# Designing a minibinder against the transcriptional repressor DicA

The target is DicA, a transcriptional repressor from Eubacteriales. Its binding site lies in the C-terminal half of the chain shown, a mostly helical surface of hydrophobic side chains mixed with polar and charged ones.

Target sequence: MDNINSRIKQLRKELKMSQEEFGKRLNISKSGVCDIESGRRNVQESHIIMIKNNIKEKNINENWLRSGEGNMFKENPLGTLLAEISFGDDEFIKDFIEVYMSLDDCSKKALQEIMNKMHEKSRLREGD

Starting binder sequence: SFYRIREALREAIKANDLAEIRRIVQENAKILLSPENRLSVTFLLLMGIDEGYYDAVMEAARALREEYEAQ

Folding the sequences together gives this model.
Amino acid sequence: MDNINSRIKQLRKELKMSQEEFGKRLNISKSGVCDIESGRRNVQESHIIMIKNNIKEKNINENWLRSGEGNMFKENPLGTLLAEISFGDDEFIKDFIEVYMSLDDCSKKALQEIMNKMHEKSRLREGD
Amino acid sequence: SFYRIREALREAIKANDLAEIRRIVQENAKILLSPENRLSVTFLLLMGIDEGYYDAVMEAARALREEYEAQ
């Protein structure tokens, strides 16, 4: 039967994490994860808090985790953000957001460094 | 200046201080919504999403949308 223990297993698999990787996020051992997923170990509030605080790749739906209500993840935050900040039909900004959403993590980090350096040059030029 | 406002907004996002986020946006909407600053503001919000500050970023986005539509 579907319960919080089985939903934790479903979450881990959907995130494509090994039990070891998942355990690191929850500050428990691989065997601790295995015990939870099999039902031998009860899910505690600390496990739920660690999931919410340390697994930020997705917007995890706490209500789904606790009770099975709704979807495993809330709406894609990047898609929602696109809808909120596409002011004035600015095609360049819309394209920038869509391109950014298509990048892998390594490329996003490189872009962040470039943009920070560009911001610093503009700040120094403006004297502020 | 835009730089100081951007840094204040970034710090408020990192602190998850929703009231401060709205204050900064409401007080500085003209600068934050200026076409020349929109890329930098957009990037600030995208970076916050990747860093996991979802509630804070969405509060900022909603506040910016509200100010844009009020103009």

The binder has 71 residues, so every residue numbered above 71 belongs to the target. Binder helix 3 lays L39, T42, F43 and L46 against a patch that includes the target's I93, F96, I97 and M115. Helix 1 meets the target around H119, while helices 2 and 4 approach its loop residue F87.

All structures and binding outcomes here are computed predictions, untested by experiment. Each mutant is made from the best design so far and compared with it.

## Y3E/R38Q/L45E

In the starting binder, Y3 lies against the target's H119 and R123, R38 touches F87 and forms a salt bridge with D90, and L45 touches I85. With all three replaced, the predicted hold on the target is far looser.

The mutant cannot be placed reliably and is dropped. Removing a salt bridge while bringing a charge beside hydrophobic I85 may be responsible.

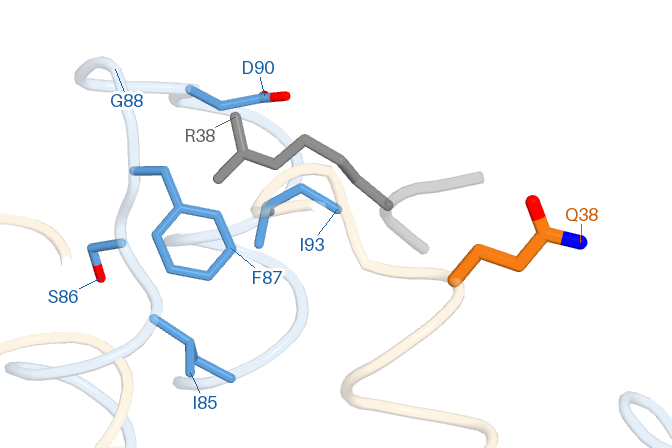
R38Q, overlaid on the earlier design's pose, with the old side chain gray, the new one orange and target residues including F87, D90 and I93 blue. Throughout, dashed lines are the polar contacts of just the one model drawn; the description keeps to bonds found in a majority of the models.

## E7D/A61L/Y68I

Binder E7 has no steady partner, A61 touches the target's E84, and Y68 rests on F87 and G88. This mutant brings a gain in predicted affinity, and its substitutions are carried forward.

D7 hydrogen-bonds to H119, L61 reaches P77, T80, L81 and I85, and I68 meets I85. Leucine plausibly covers hydrophobic surface that alanine cannot reach, although any of the three could contribute.

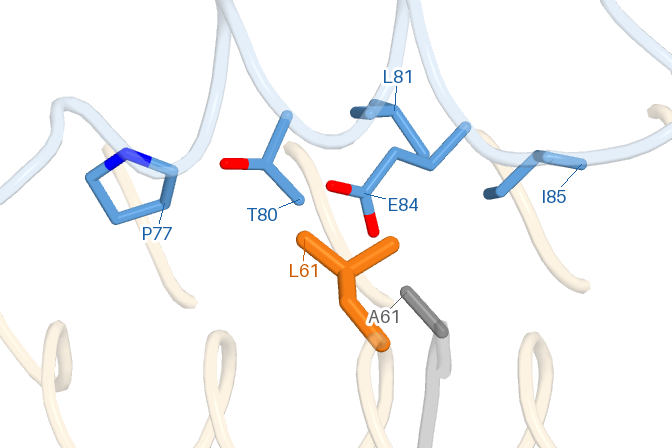
A61L beside target residues P77, T80, L81, E84 and I85.

## L32W/R38H

Here the substitutions replace L32, which grazes the target's F87, and R38, which contacts F87 and I93 and pairs with D90. Predicted binding is greatly diminished.

No dependable complex emerges, and the pair is discarded. The bulky tryptophan may crowd the F87 loop, but this mutant alone cannot separate its effect from the histidine's.

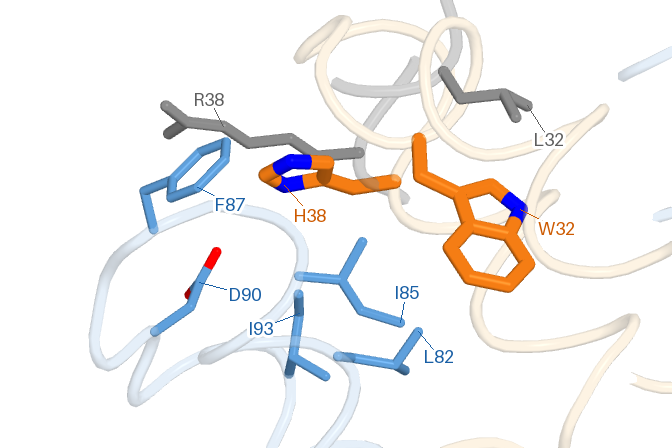
R38H and L32W near target residues I85, F87, D90 and I93.

## F43M/M47Q/M58A

Binder F43 sits among the target's F96, Y100, L111, Q112 and M115. M47 touches Q112, and M58 touches E75, P77 and T80. The outcome for modelled engagement is an improvement, and all three substitutions are kept.

M43 retains the ring's partners and adds a backbone hydrogen bond with Q112. Q47 stays against Q112, A58 makes no steady contact, and binder R6 gains a hydrogen bond to N116. Flexible methionine may fit the pocket better than a rigid ring, and glutamine may suit its polar neighbor.

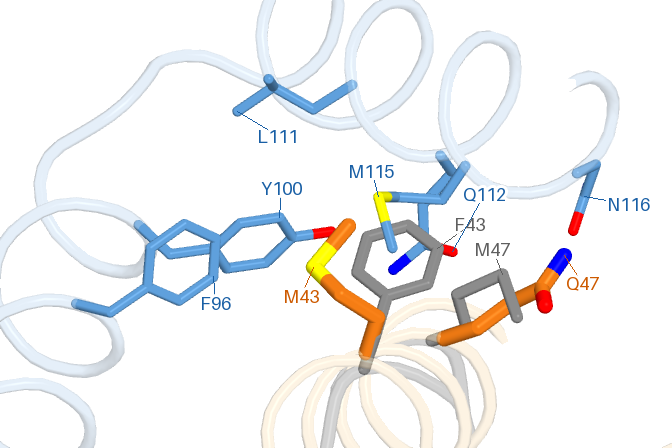
F43M and M47Q with target residues F96, Y100, L111, Q112 and M115.

## S1K/M43Q

The binder's terminal S1 only brushes the target's E126, whereas M43 fills the pocket beside F96. The change leaves a much looser predicted hold and is not kept.

K1 finds no steady partner. Q43 hydrogen-bonds to Q112 and N116 but gives up F96, Y100 and L111, suggesting that polar bonds cannot repay the lost hydrophobic packing.

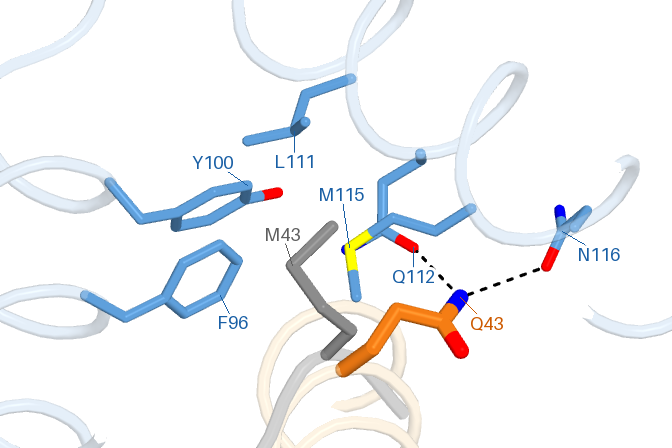
M43Q among target residues F96, Y100, L111, Q112 and N116.

## R6N/D50E

Binder R6 touches the target's H119 and hydrogen-bonds to N116, while D50 lies against Y100 and hydrogen-bonds to it. The mutant shows a loss of predicted affinity and is set aside.

N6 scarcely reaches H119, and E50 forms a salt bridge with K108 but leaves Y100. The charge pair apparently fails to offset the contacts given up.

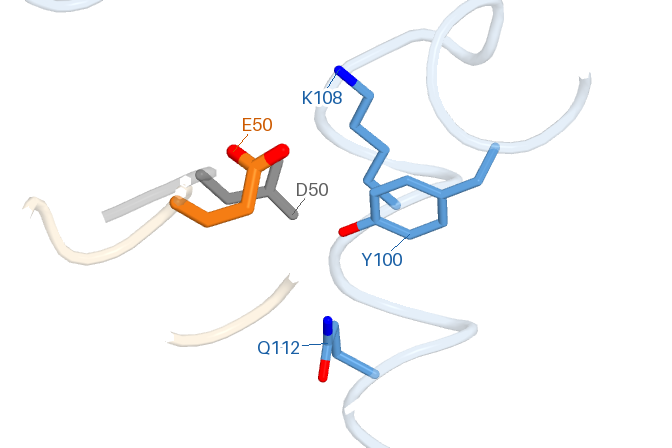
D50E beside target residues Y100, K108 and Q112.

## Y3R/M43A/A58W

Here the replaced residues are Y3, lying along the target's H119, S122, R123 and E126, the pocket residue M43, and A58, which has no steady partner. Computed binding is sharply diminished, so none of the substitutions is kept.

The mutant has no trustworthy placement. Alanine probably leaves the pocket underfilled, and arginine may be repelled by R123.

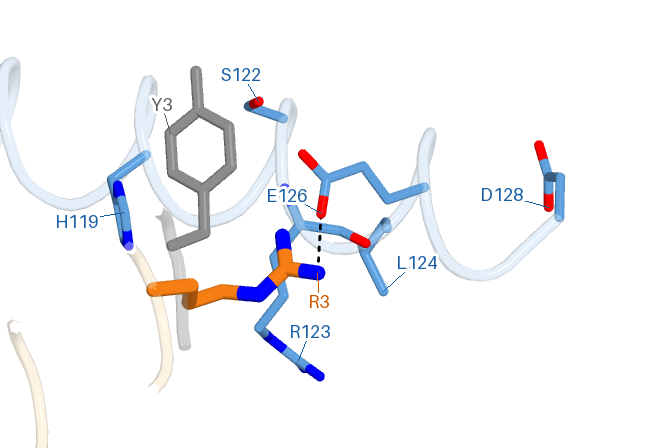
Y3R near target residues H119, S122, R123 and E126.

## Y3E/R38Y

Binder Y3 covers the target's helix from H119 to E126, and R38 contacts F87, I93 and D90. The outcome for predicted engagement is a large loss, and the mutant is dropped.

Its position on the target is too uncertain to reveal a cause. Tyrosine cannot form the salt bridge with D90 and may be too bulky beside the loop.

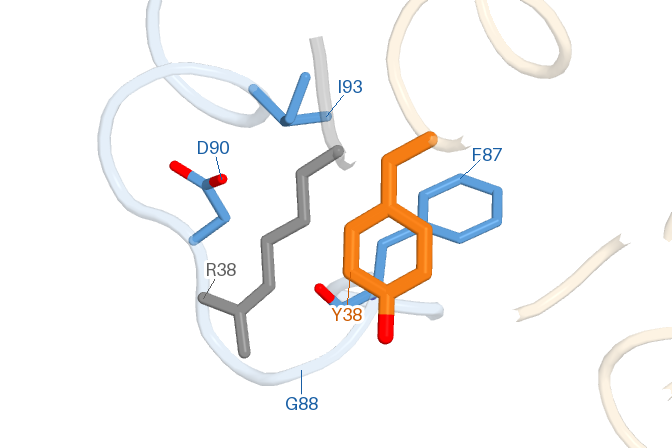
R38Y beside target residues F87, G88, D90 and I93.

## R38M/T42I/Y54M

Binder R38 pairs with the target's D90, T42 touches I97, and Y54 has no steady contact at this stage. Replacing them loosens the predicted hold, so the best design so far stands.

M38 keeps I93 but loses F87 and D90, while I42 touches both I93 and I97. Added hydrophobic contact seems a poor exchange for attachment to the loop.

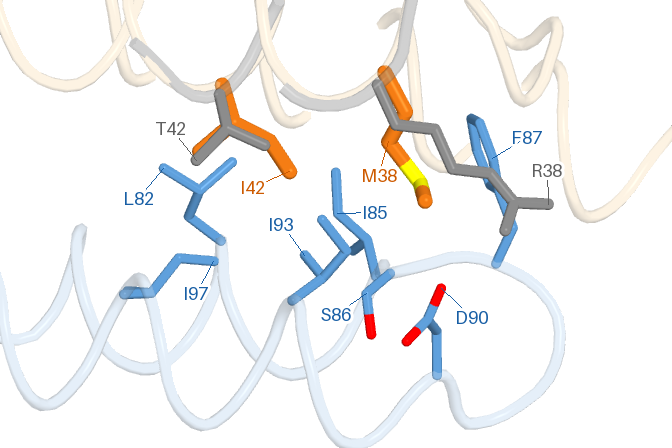
T42I and R38M with target residues F87, D90, I93 and I97.

## Y3M/R38H

Binder Y3 contacts the target's H119, S122, R123 and E126, and R38 contacts F87, I93 and D90. This mutant gains predicted affinity and becomes the best design so far.

M3 keeps the tyrosine's partners, and H38 keeps the arginine's, now hydrogen-bonding to D90. Binder S40 gains a hydrogen bond to H119 as R6 and D7 lose theirs to N116 and H119. Histidine appears to supply both packing and a polar partner for the loop, which points to L32W, alone or in combination, as the problem in L32W/R38H.

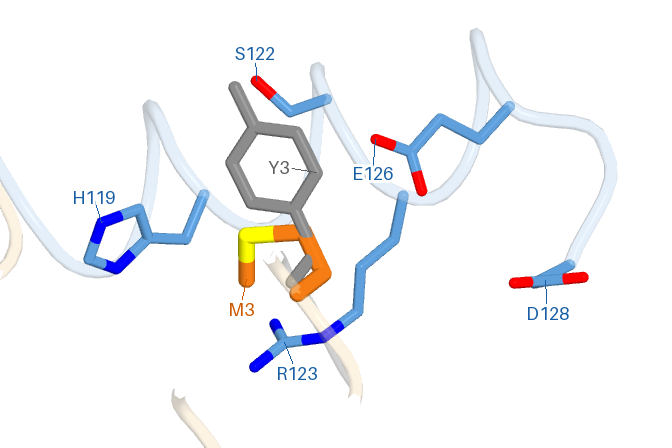
Y3M along target residues H119, S122, R123 and E126.

## H38E/D50A/V57I

Here the substitutions fall on H38, bonded to the target's D90, on D50, which engages Y100 and K108, and on V57, which touches L78. Predicted binding is greatly diminished, and the mutant is discarded.

No reliable bound arrangement is found. Glutamate likely repels D90, and alanine can make neither of the aspartate's polar interactions.

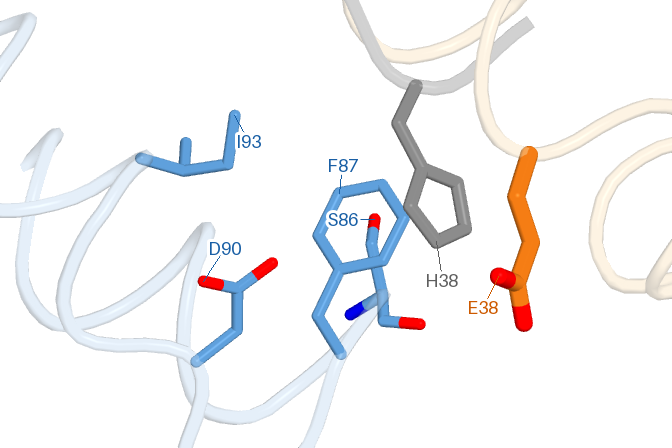
H38E near target residues F87, D90 and I93.

## R4K/S40Q

Binder R4 makes glancing contact with the target's D128, and S40 hydrogen-bonds to H119. The outcome for modelled engagement is a large loss, and neither substitution is kept.

K4 remains marginal. Q40 trades H119 for M115, and binder M43 loses its backbone hydrogen bond with Q112. The longer side chain may disturb how helix 3 sits.

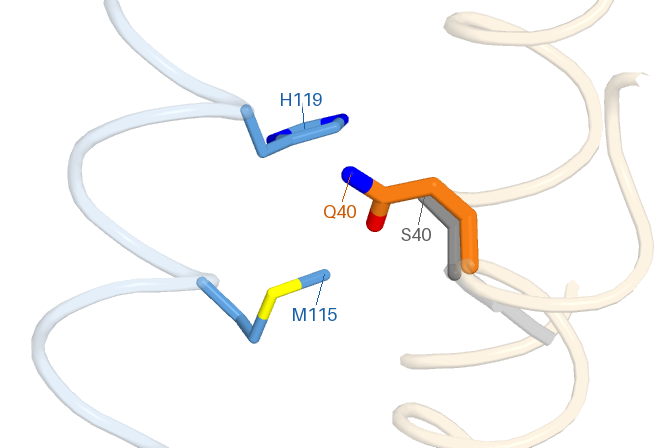
S40Q with target residues M115 and H119.

## L32H/M43L

Binder L32 grazes the target's F87, and M43 contacts F96, Y100, L111, Q112 and M115. After this change the predicted hold is far looser, and the mutant is dropped.

H32 has no steady contact. L43 loses packing against Q112 but retains the other pocket contacts and the backbone bond. Elsewhere, binder L33 leaves F87 and H38 leaves D90, so a disturbance at the loop could matter as much as leucine's branched shape.

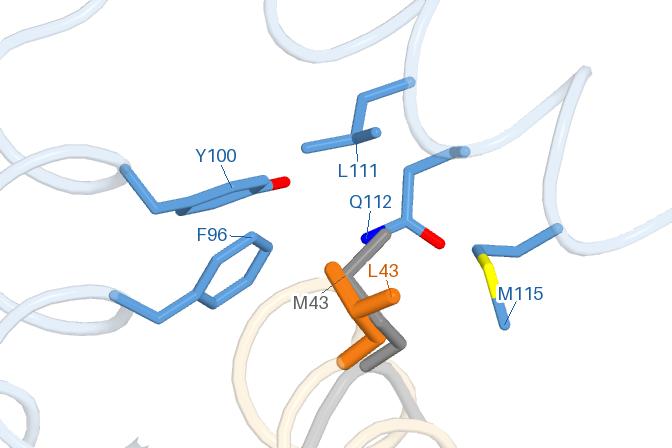
M43L among target residues F96, Y100, L111, Q112 and M115.

## M3E/D7E/L33I

Binder M3 lies along the target's helix from H119 to E126, D7 now forms a salt bridge with R123, and L33 touches F87. Predicted affinity is about level, and the best design so far stands.

E3 keeps the methionine's partners and adds hydrogen bonds, and E7 retains the salt bridge. However, I33 only brushes F87, and binder S40 loses its bond to H119. Gains and losses may cancel.

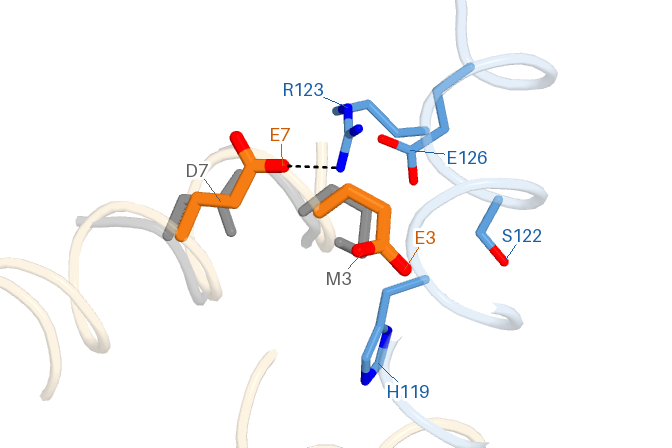
M3E and D7E beside target residues H119, S122, R123 and E126.

## S40A/M43F/R65K

Here the residues replaced are S40, bonded to the target's H119, M43 in the pocket, and R65, resting against I85. Computed binding is strongly diminished, and the mutant is set aside.

A40 and K65 hardly reach their former partners, and F43 lacks the contacts with F96 and Q112. The result fits a preference for serine at 40 and methionine at 43 without isolating either.

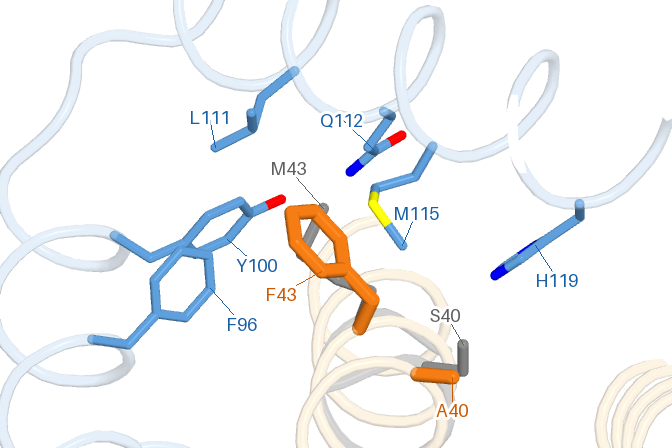
M43F and S40A with target residues F96, Y100, Q112, M115 and H119.

## L33D/I68E

Binder L33 and I68 both lie against the target's F87. The outcome for predicted engagement is a loss, so both original residues stay.

D33 only grazes F87, E68 only grazes G88, and packing shifts along helix 3. Carboxylates are probably poor replacements for hydrocarbon around an aromatic ring.

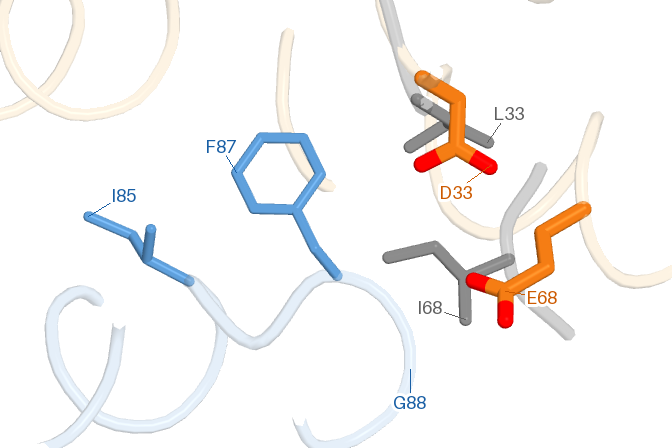
I68E and L33D near target residues I85, F87 and G88.

## D7E/T42I/Q47E

Binder D7 pairs with the target's R123, T42 touches I97, and Q47 touches Q112. The change makes the predicted hold far looser and is not kept.

E7 loses its salt bridge, I42 adds contact with I93, E47 stays against Q112, and binder H38 parts from D90. Since D7E also appears in a neutral mutant, crowding by I42 or the new charge at 47 seems the likelier cause, though the contacts do not settle it.

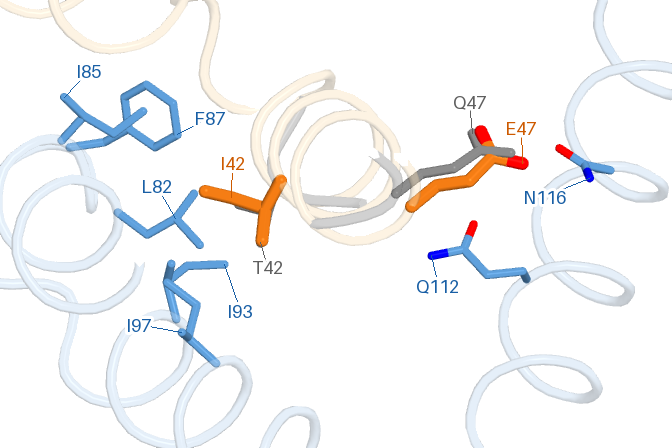
T42I and Q47E with target residues F87, I93, I97 and Q112.

## The design carrying Y3M/E7D/R38H/F43M/M47Q/M58A/A61L/Y68I

The best design overall is the one reached with Y3M/R38H. Its interface is modelled with confidence, and its predicted binding is far better than the starting binder's.

Final binder sequence: SFMRIRDALREAIKANDLAEIRRIVQENAKILLSPENHLSVTMLLLQGIDEGYYDAVAEALRALREEIEAQ

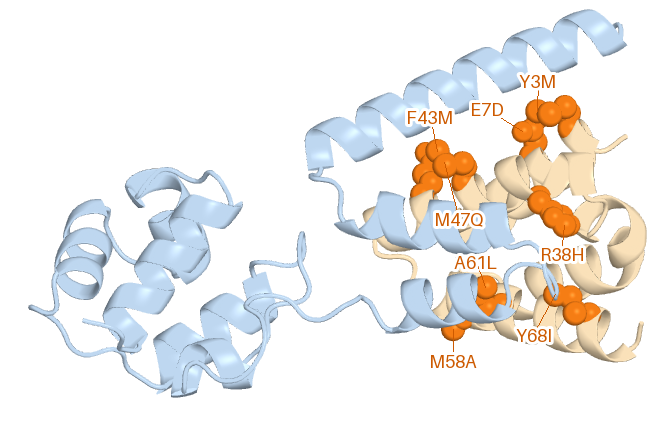
The final complex, with the target pale blue, the binder pale orange and side chains that differ from the start as orange spheres.

## What DicA wants from a binder

The predictions favor a hydrophobic center on binder helix 3, built from L39, L45, L46 and a flexible methionine at 43, which fits among the target's F96, Y100, L111 and M115. They also favor leucine at 61 against L81, L82 and I85, and nonpolar side chains at 33 and 68 around F87.

Around this center, they favor compact polar residues: histidine at 38 for the target's D90, with arginine also workable, serine at 40 for H119, and aspartate at 50 for Y100 and K108. Binder position 3 is more permissive, accommodating tyrosine, methionine or, in one setting, glutamate.

Because every mutant combines substitutions, the cautions are inferences. The predictions disfavor designs that replace M43, put isoleucine at 42, place a ring at 32, surround F87 with acids, or leave D90 without a partner. Even a conservative substitution deserves care when it alters the reach or shape of a side chain that already fits.